Target, a DUF5666 domain-containing protein from an Alphaproteobacteria bacterium: MPSRFVLGTTLLGVLVAPLNSFAQSAPLPYGMVKVGDQTKQSIGIVQQLQNGDRACYMVLKDTRGKEFTELASFDFCSWNIIGKRVTLTYRIEEVMAESCQGNPRCMKKDKVALIVDVKVMR

Starting binder, a nanobody numbered sequentially along its chain: EVQLAESGGGLVEPGGSLRLSCAASGRGPYPNIMGWGRQAPGKQRELVATITSNGKTDYVDSVKGRFTISRDNAKNTVYLQMNSLKPEDTAVYYCNAIVFKPGSPPDNSWGQGTQVTVSS

A model of the two together, with the target as the first chain:
Amino acid sequence: MPSRFVLGTTLLGVLVAPLNSFAQSAPLPYGMVKVGDQTKQSIGIVQQLQNGDRACYMVLKDTRGKEFTELASFDFCSWNIIGKRVTLTYRIEEVMAESCQGNPRCMKKDKVALIVDVKVMR
Amino acid sequence: EVQLAESGGGLVEPGGSLRLSCAASGRGPYPNIMGWGRQAPGKQRELVATITSNGKTDYVDSVKGRFTISRDNAKNTVYLQMNSLKPEDTAVYYCNAIVFKPGSPPDNSWGQGTQVTVSS
Repeated sequence: MPSRFVLGTTLLGVLVAPLNSFAQSAPLPYGMVKVGDQTKQSIGIVQQLQNGDRACYMVLKDTRGKEFTELASFDFCSWNIIGKRVTLTYRIEEVMAESCQGNPRCMKKDKVALIVDVKVMR
Repeated sequence: EVQLAESGGGLVEPGGSLRLSCAASGRGPYPNIMGWGRQAPGKQRELVATITSNGKTDYVDSVKGRFTISRDNAKNTVYLQMNSLKPEDTAVYYCNAIVFKPGSPPDNSWGQGTQVTVSS
């Protein structure tokens, strides 16, 4: 008596589509890291550092030469890293909410993937 | 997309003052950075002054102490007070707005420009 359907295996649902789906969360490509629910580039050449309202805005070129922007801790805007290839470490941090529109009296916060460490590569 | 309209340029004697204004309009995110660039005849455009939405300012060395950037967020307007003007300040002055979006290139907008001429 195959009872049942311990085909609860099917209930594991896993066997059907998931094998490929589960395994297809394959390791991230070189230069990519997971930060919370996001996938972020961990390598780039720093193009611009701009002091901003919510963070230091860092503009980088990725390994394909495309520009991307990230929020970084304020201290990085004074670093001498423009033109350097770097590795980036992110954490989920609270910053002034975008909806605050720079108003210093606004106490709203957003959680963002913030660059909290930068290491120069060769 | 952000639309930028400059005003306040003109002819002024050396040592004089001008106040430039730039109103930002259009749909889209509030600009993280606003500022002013200038382009003298035969030269490339250079950034002159920037201000964040929370009032942090930055200037190129050649204008520090003479120019003051300010921002009225209620009017979505940025100003450049230009004092102690010199002939080398002669240029077309362009308003600038920058929106930074994580994961994307920065969105950079420029106005049409206003002429500033400093001469005797």

The site spans target strands bearing Q50, Y57, V59, E67, T69 and L71, plus loops at G52–D53 and Q101–P104. The binder's CDR3 lies along the strands, CDR2 meets the G52–D53 loop, and CDR1 reaches the target's Q50, Y57 and Q101. Every structure and change in binding here comes from computation, not measurement.

Q: Is P105T, in CDR3, good or bad news for binding?

A: Bad news: predicted binding suffers. Threonine rests against the target's E67 just as proline does, so the contacts do not explain the drop. The starting design remains the current lead.

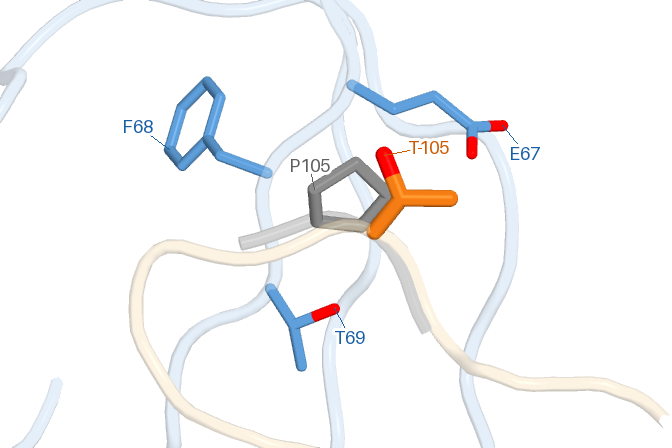
P105T beside target E67, F68 and T69, with the old side chain gray, the new one orange and target residues blue. Each close-up shows one of several predicted models, with close polar atoms joined by dashes; the description keeps to bonds found in a majority of the models.

Q: Following G103L, in CDR3, how does the binder compare with the current lead?

A: It is predicted to bind far worse. G103 forms a backbone-to-backbone hydrogen bond with the target's T69, whereas the variant cannot be placed reliably. Leucine may crowd this close approach or resist a bend that glycine allows.

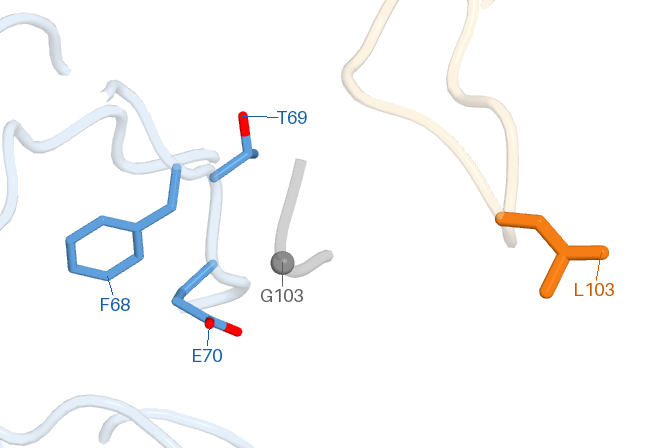
G103L laid onto the earlier pose, near target F68, T69 and E70.

Q: If the binder carried T52I/S104T/P105A, in CDR2 and CDR3, would binding get stronger?

A: No, predicted binding stays about the same. Isoleucine still lies against the target's G52, threonine keeps the backbone bonding to its T69, and alanine still meets its E67. Proline at 105 is thus replaceable in this combination, which is not kept.

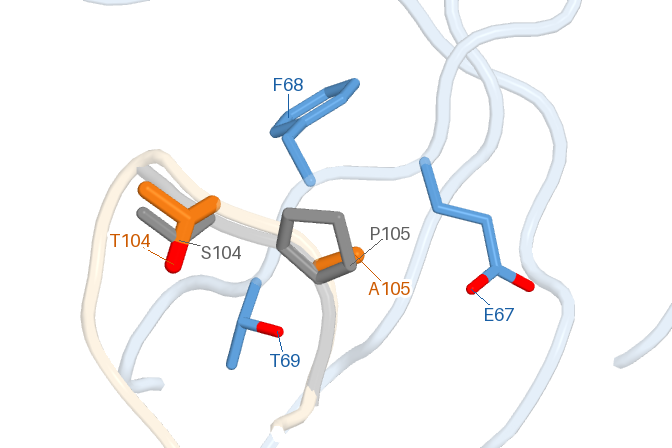
S104T/P105A near target E67, F68 and T69.

Q: Would the binder bind better or worse after S104A, in CDR3?

A: Neither, it is expected to be similar. Alanine makes the same backbone hydrogen bonds to the target's T69, suggesting that the serine hydroxyl adds little. The lead is unchanged.

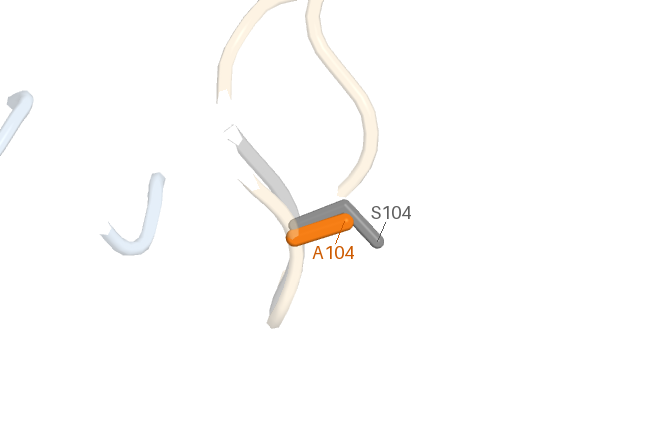
S104A, with no target residue close enough to draw.

Q: What news does N54Y/G103A/P106E, in CDR2 and CDR3, bring for binding?

A: Very bad news: predicted binding falls steeply. In the lead, N54 touches the target's D53, G103 bonds to its T69 and P106 covers its V59. The variant has no dependable pose. Glutamate seems a poor partner for a greasy valine, but any of these substitutions could be responsible.

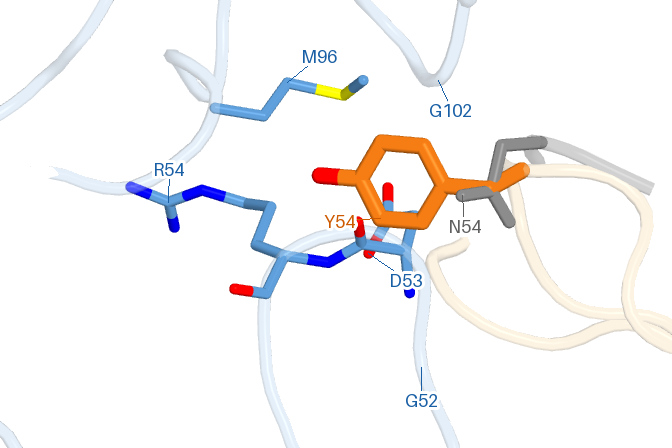
N54Y laid onto the earlier pose, near target G52, D53 and G102.

Q: With K101T, in CDR3, how does the binder measure up to the current lead?

A: It is predicted to bind better and becomes the current lead. Lysine and threonine both merely graze the target's T69, so the contacts leave the gain unexplained.

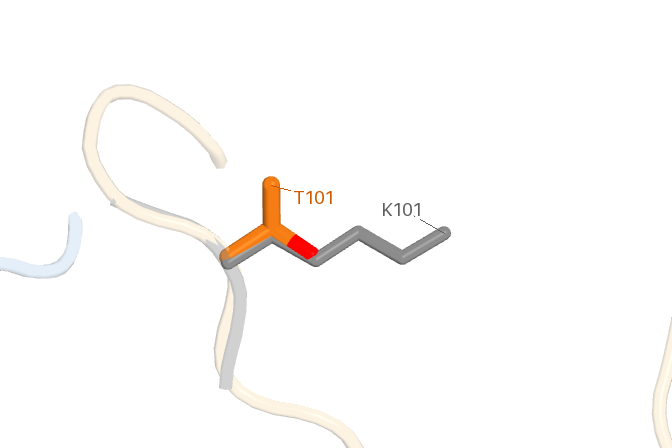
K101T, with no target residue near enough to show.

Q: Would N32Y/I33F/P102I, in CDR1 and CDR3, strengthen binding?

A: No, it is predicted to weaken instead. Y32 lies against the target's D53 and Y57 but loses asparagine's hydrogen bond to Y57. F33 spreads from target Q50 to G52 and Y57, while I102 adds target E70 to L71. The broader contact may not repay the lost bond, though no substitution is isolated.

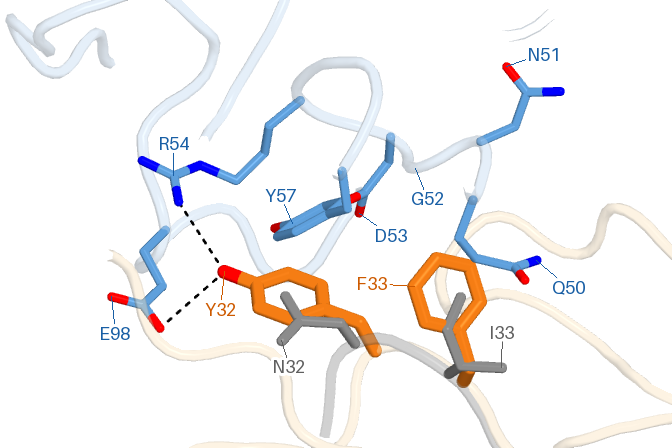
N32Y/I33F near target Q50, G52, D53 and Y57.

Q: Does the binder bind better or worse after Y30V, in CDR1?

A: Worse, by prediction. The tyrosine leans on the target's Q101, while valine finds no lasting partner, probably because it is too short. The binder's T52 settles against target G52, but the variant still falls behind.

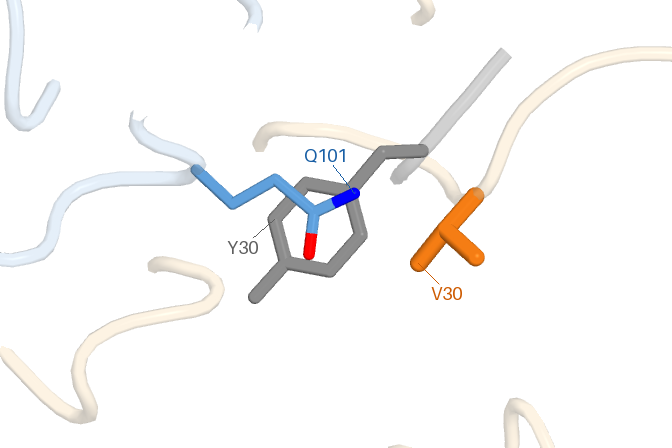
Y30V beside target Q101.

Q: Is I33V, in CDR1, good or bad news for binding?

A: It is neutral news in the prediction. Valine sits against the target's Q50 as isoleucine does, so the extra carbon appears dispensable. The lead keeps I33.

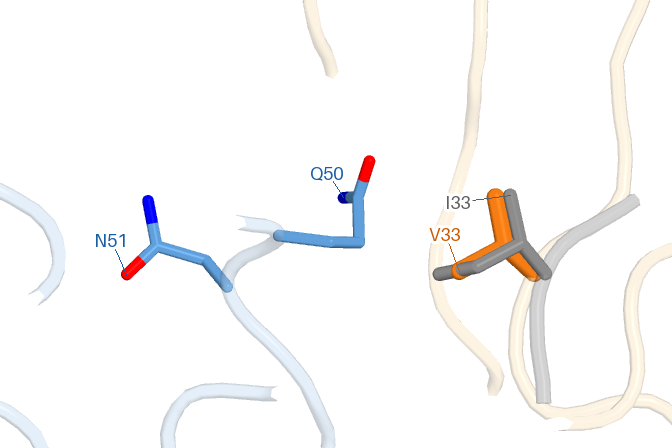
I33V near target Q50 and N51.

Q: Following T52S, in CDR2, how does the binder compare with the current lead?

A: It is predicted to bind comparably. Threonine only brushes the target's N51 and G52 in this lead, and serine nestles against G52. With isoleucine also tolerated in an earlier combination, the position looks permissive. T52 stays.

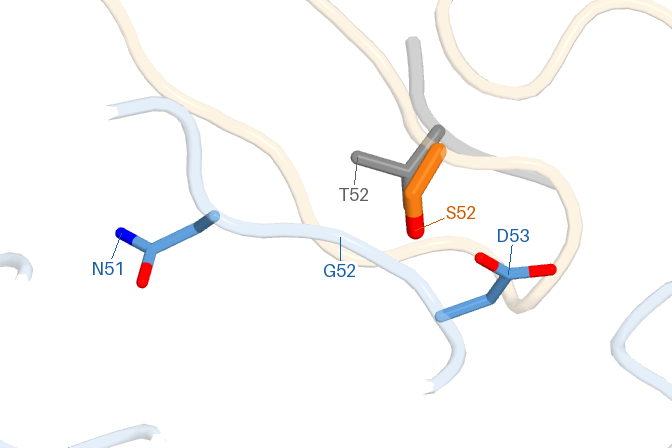
T52S near target N51, G52 and D53.

Q: If the binder carried N32F/K56R/P102K, across all three CDRs, would binding get stronger?

A: No, computed binding stays about level, though in a different pose. Position 32 loses its hydrogen bond and packing with the target's Y57, and 102 leaves its L71. R56 presses on target N51, which lysine scarcely reaches. A tie in another pose says little about the original contacts, and the lead stands.

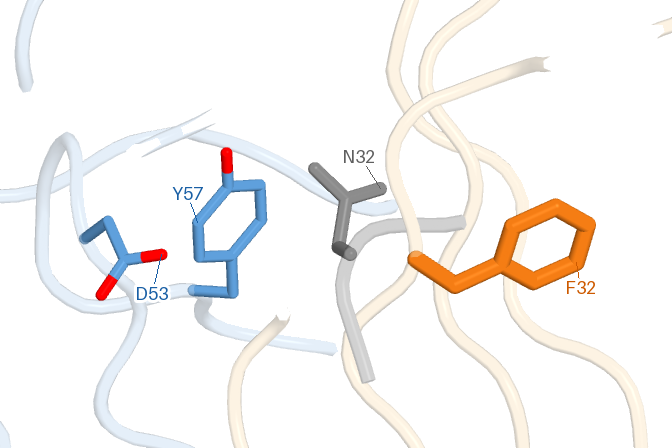
N32F near target D53 and Y57.

Q: Would the binder bind better or worse after I33L/N54R/P102Y, across all three CDRs?

A: Far worse, the prediction says. L33 adds the target's G52 and Y57 to Q50. R54 extends from target D53 to G102, N103 and P104, hydrogen-bonding to the G102 backbone, while Y102 gives up target L71 and just skims E98.

The pose shifts: the binder's L47 and T50 gain contact around target Q50, but Y30 leaves target Q101 and F100 leaves target Q50 and V59. Losing this aromatic packing plausibly outweighs the additions.

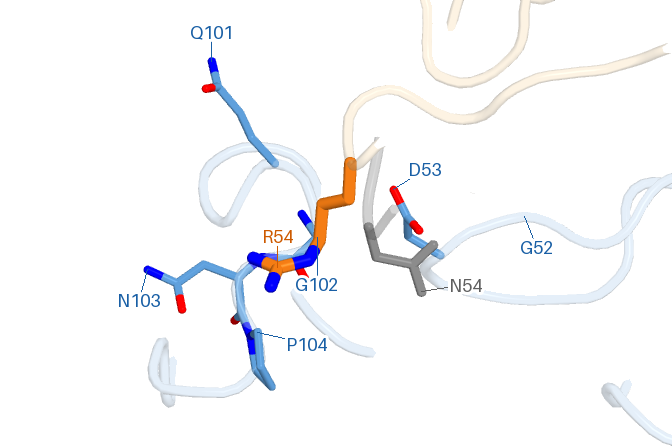
N54R near target D53, G102, N103 and P104.

Q: What news does N32R/I33R/P105I, in CDR1 and CDR3, bring for binding?

A: Very bad news: predicted binding drops sharply. The original residues meet the target's Y57, Q50 and E67, respectively, but no trustworthy pose emerges for the variant. Adjacent long, charged arginines may fit poorly, although P105I could share the blame.

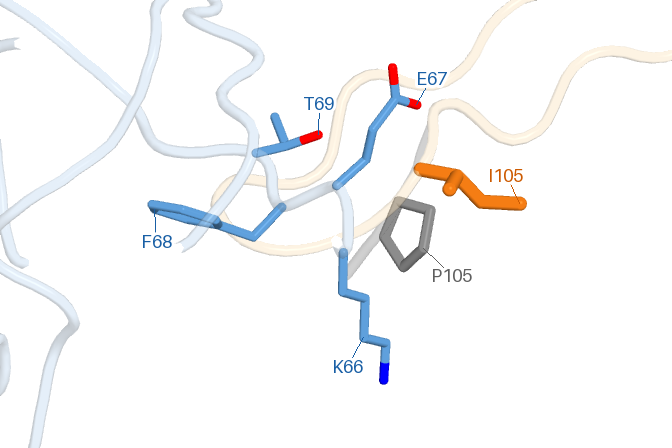
P105I laid onto the earlier pose, near target E67, F68 and T69.

Q: With S53A, in CDR2, how does the binder measure up to the current lead?

A: It is predicted to bind better and takes the lead, alongside K101T. Serine packs against the target's D53 and hydrogen-bonds to it, whereas alanine bonds to it through the backbone. Removing the hydroxyl may let the main chain settle against the aspartate.

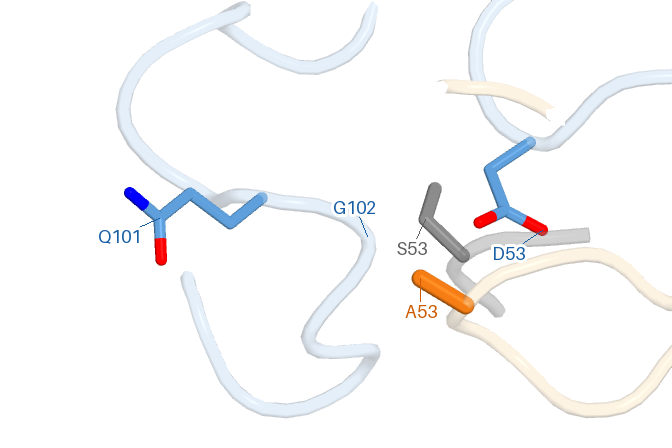
S53A near target D53, Q101 and G102.

Q: Would T50N/G103A/S104G, in CDR2 and CDR3, strengthen binding?

A: No, it is expected to stay about the same. N50 packs against and hydrogen-bonds to the target's Q50, which threonine hardly touches here, but positions 103 and 104 let go of target T69.

In the shifted pose, N32 bonds to target E98 and I33 gains target G52 and Y57, while N54 leaves target D53 and F100 leaves target Q50 and Y57. Gains and losses seem to cancel, and the lead holds.

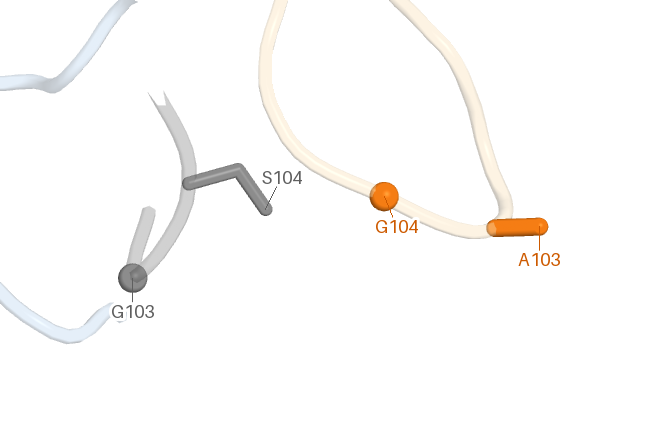
G103A/S104G with the old binder laid onto the new pose and no target residue close enough to draw.

Q: Does the binder bind better or worse after I33V/N54S/T101K, across all three CDRs?

A: Better, by prediction, and this becomes the current lead. V33 keeps the target's Q50, and the restored K101 only grazes its T69. S54 gives up asparagine's packing on target D53 and P104, keeps the backbone bond to D53 and adds a side-chain one. The binder's D58 also gains a hydrogen bond to target N51.

Since I33V alone is neutral and T101K undoes an earlier gain, N54S is the likeliest contributor, but it is never tested alone.

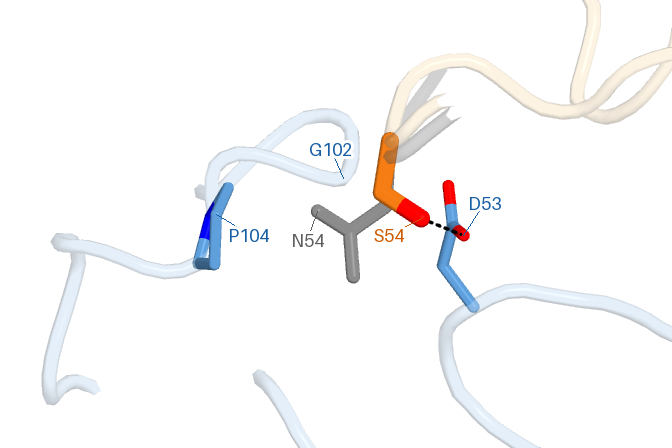
N54S near target D53, G102 and P104.

Q: Is Y30K/T50V/P106D, across all three CDRs, good or bad news for binding?

A: Very bad news: predicted binding suffers heavily, with no reliable pose. In the lead, Y30 rests on the target's Q101, T50 now hydrogen-bonds to its Q50, and P106 covers its V59. Valine lacks the hydroxyl for that bond and both other replacements bring charge, so there are several possible causes.

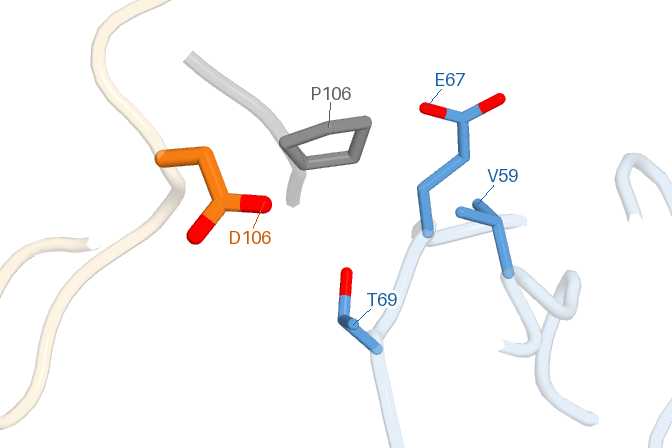
P106D laid onto the earlier pose, near target V59, E67 and T69.

Q: Following T50E/F100L/G103S, in CDR2 and CDR3, how does the binder compare with the current lead?

A: It is predicted to bind far worse, and its placement is uncertain. The substitutions alter T50's bond to the target's Q50, G103's approach to its T69, and the F100 ring that spans its Q50, Y57, V59 and T69. Leucine may cover that patch poorly, but its effect cannot be separated from the others.

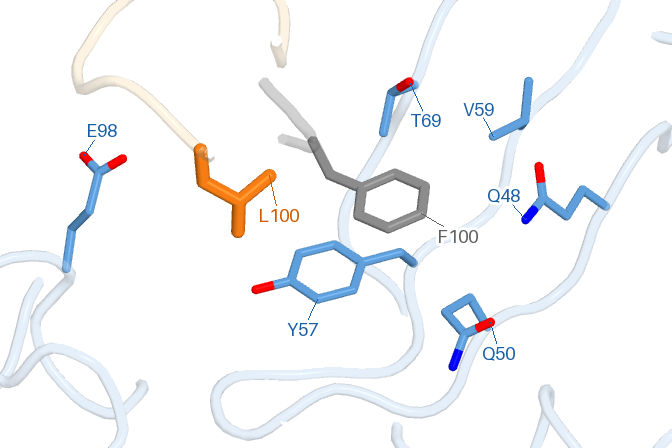
F100L laid onto the earlier pose, near target Q50, Y57, V59 and T69.

The best design overall carries I33V/S53A/N54S, with lysine back at 101. It has a confidently modelled interface and is predicted to bind far better than the start.

Final sequence: EVQLAESGGGLVEPGGSLRLSCAASGRGPYPNVMGWGRQAPGKQRELVATITASGKTDYVDSVKGRFTISRDNAKNTVYLQMNSLKPEDTAVYYCNAIVFKPGSPPDNSWGQGTQVTVSS

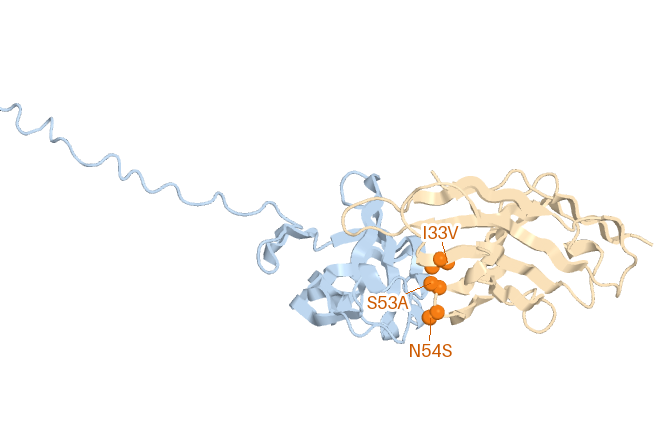
The final complex, with the target pale blue, the binder pale orange and side chains that differ from the start as orange spheres.

On the target's strands, the predictions favor a CDR3 with aromatic F100 over Q50, Y57, V59 and T69, prolines at 102, 105 and 106 against L71, E67 and V59, and the backbone of 103 and 104 bonded to T69. Glycine is the safest choice at 103, while 104 accepts alanine. In CDR1, they favor tyrosine at 30 for target Q101, asparagine at 32 for target Y57, and valine or isoleucine at 33 for target Q50.

At the target's G52–D53 loop, they favor small CDR2 residues, A53 and S54, that hydrogen-bond to D53 along with T52. Polar T50, K56 and D58 add bonds to the target's Q50, G52 backbone and N51, respectively.

The predictions disfavor valine at 30, leucine at 103 and threonine at 105. On evidence from combinations only, they also discourage bulky residues at 33 or 54 and acidic ones at 106, and they give no reason to chase extra contacts that displace the binder's Y30 and F100.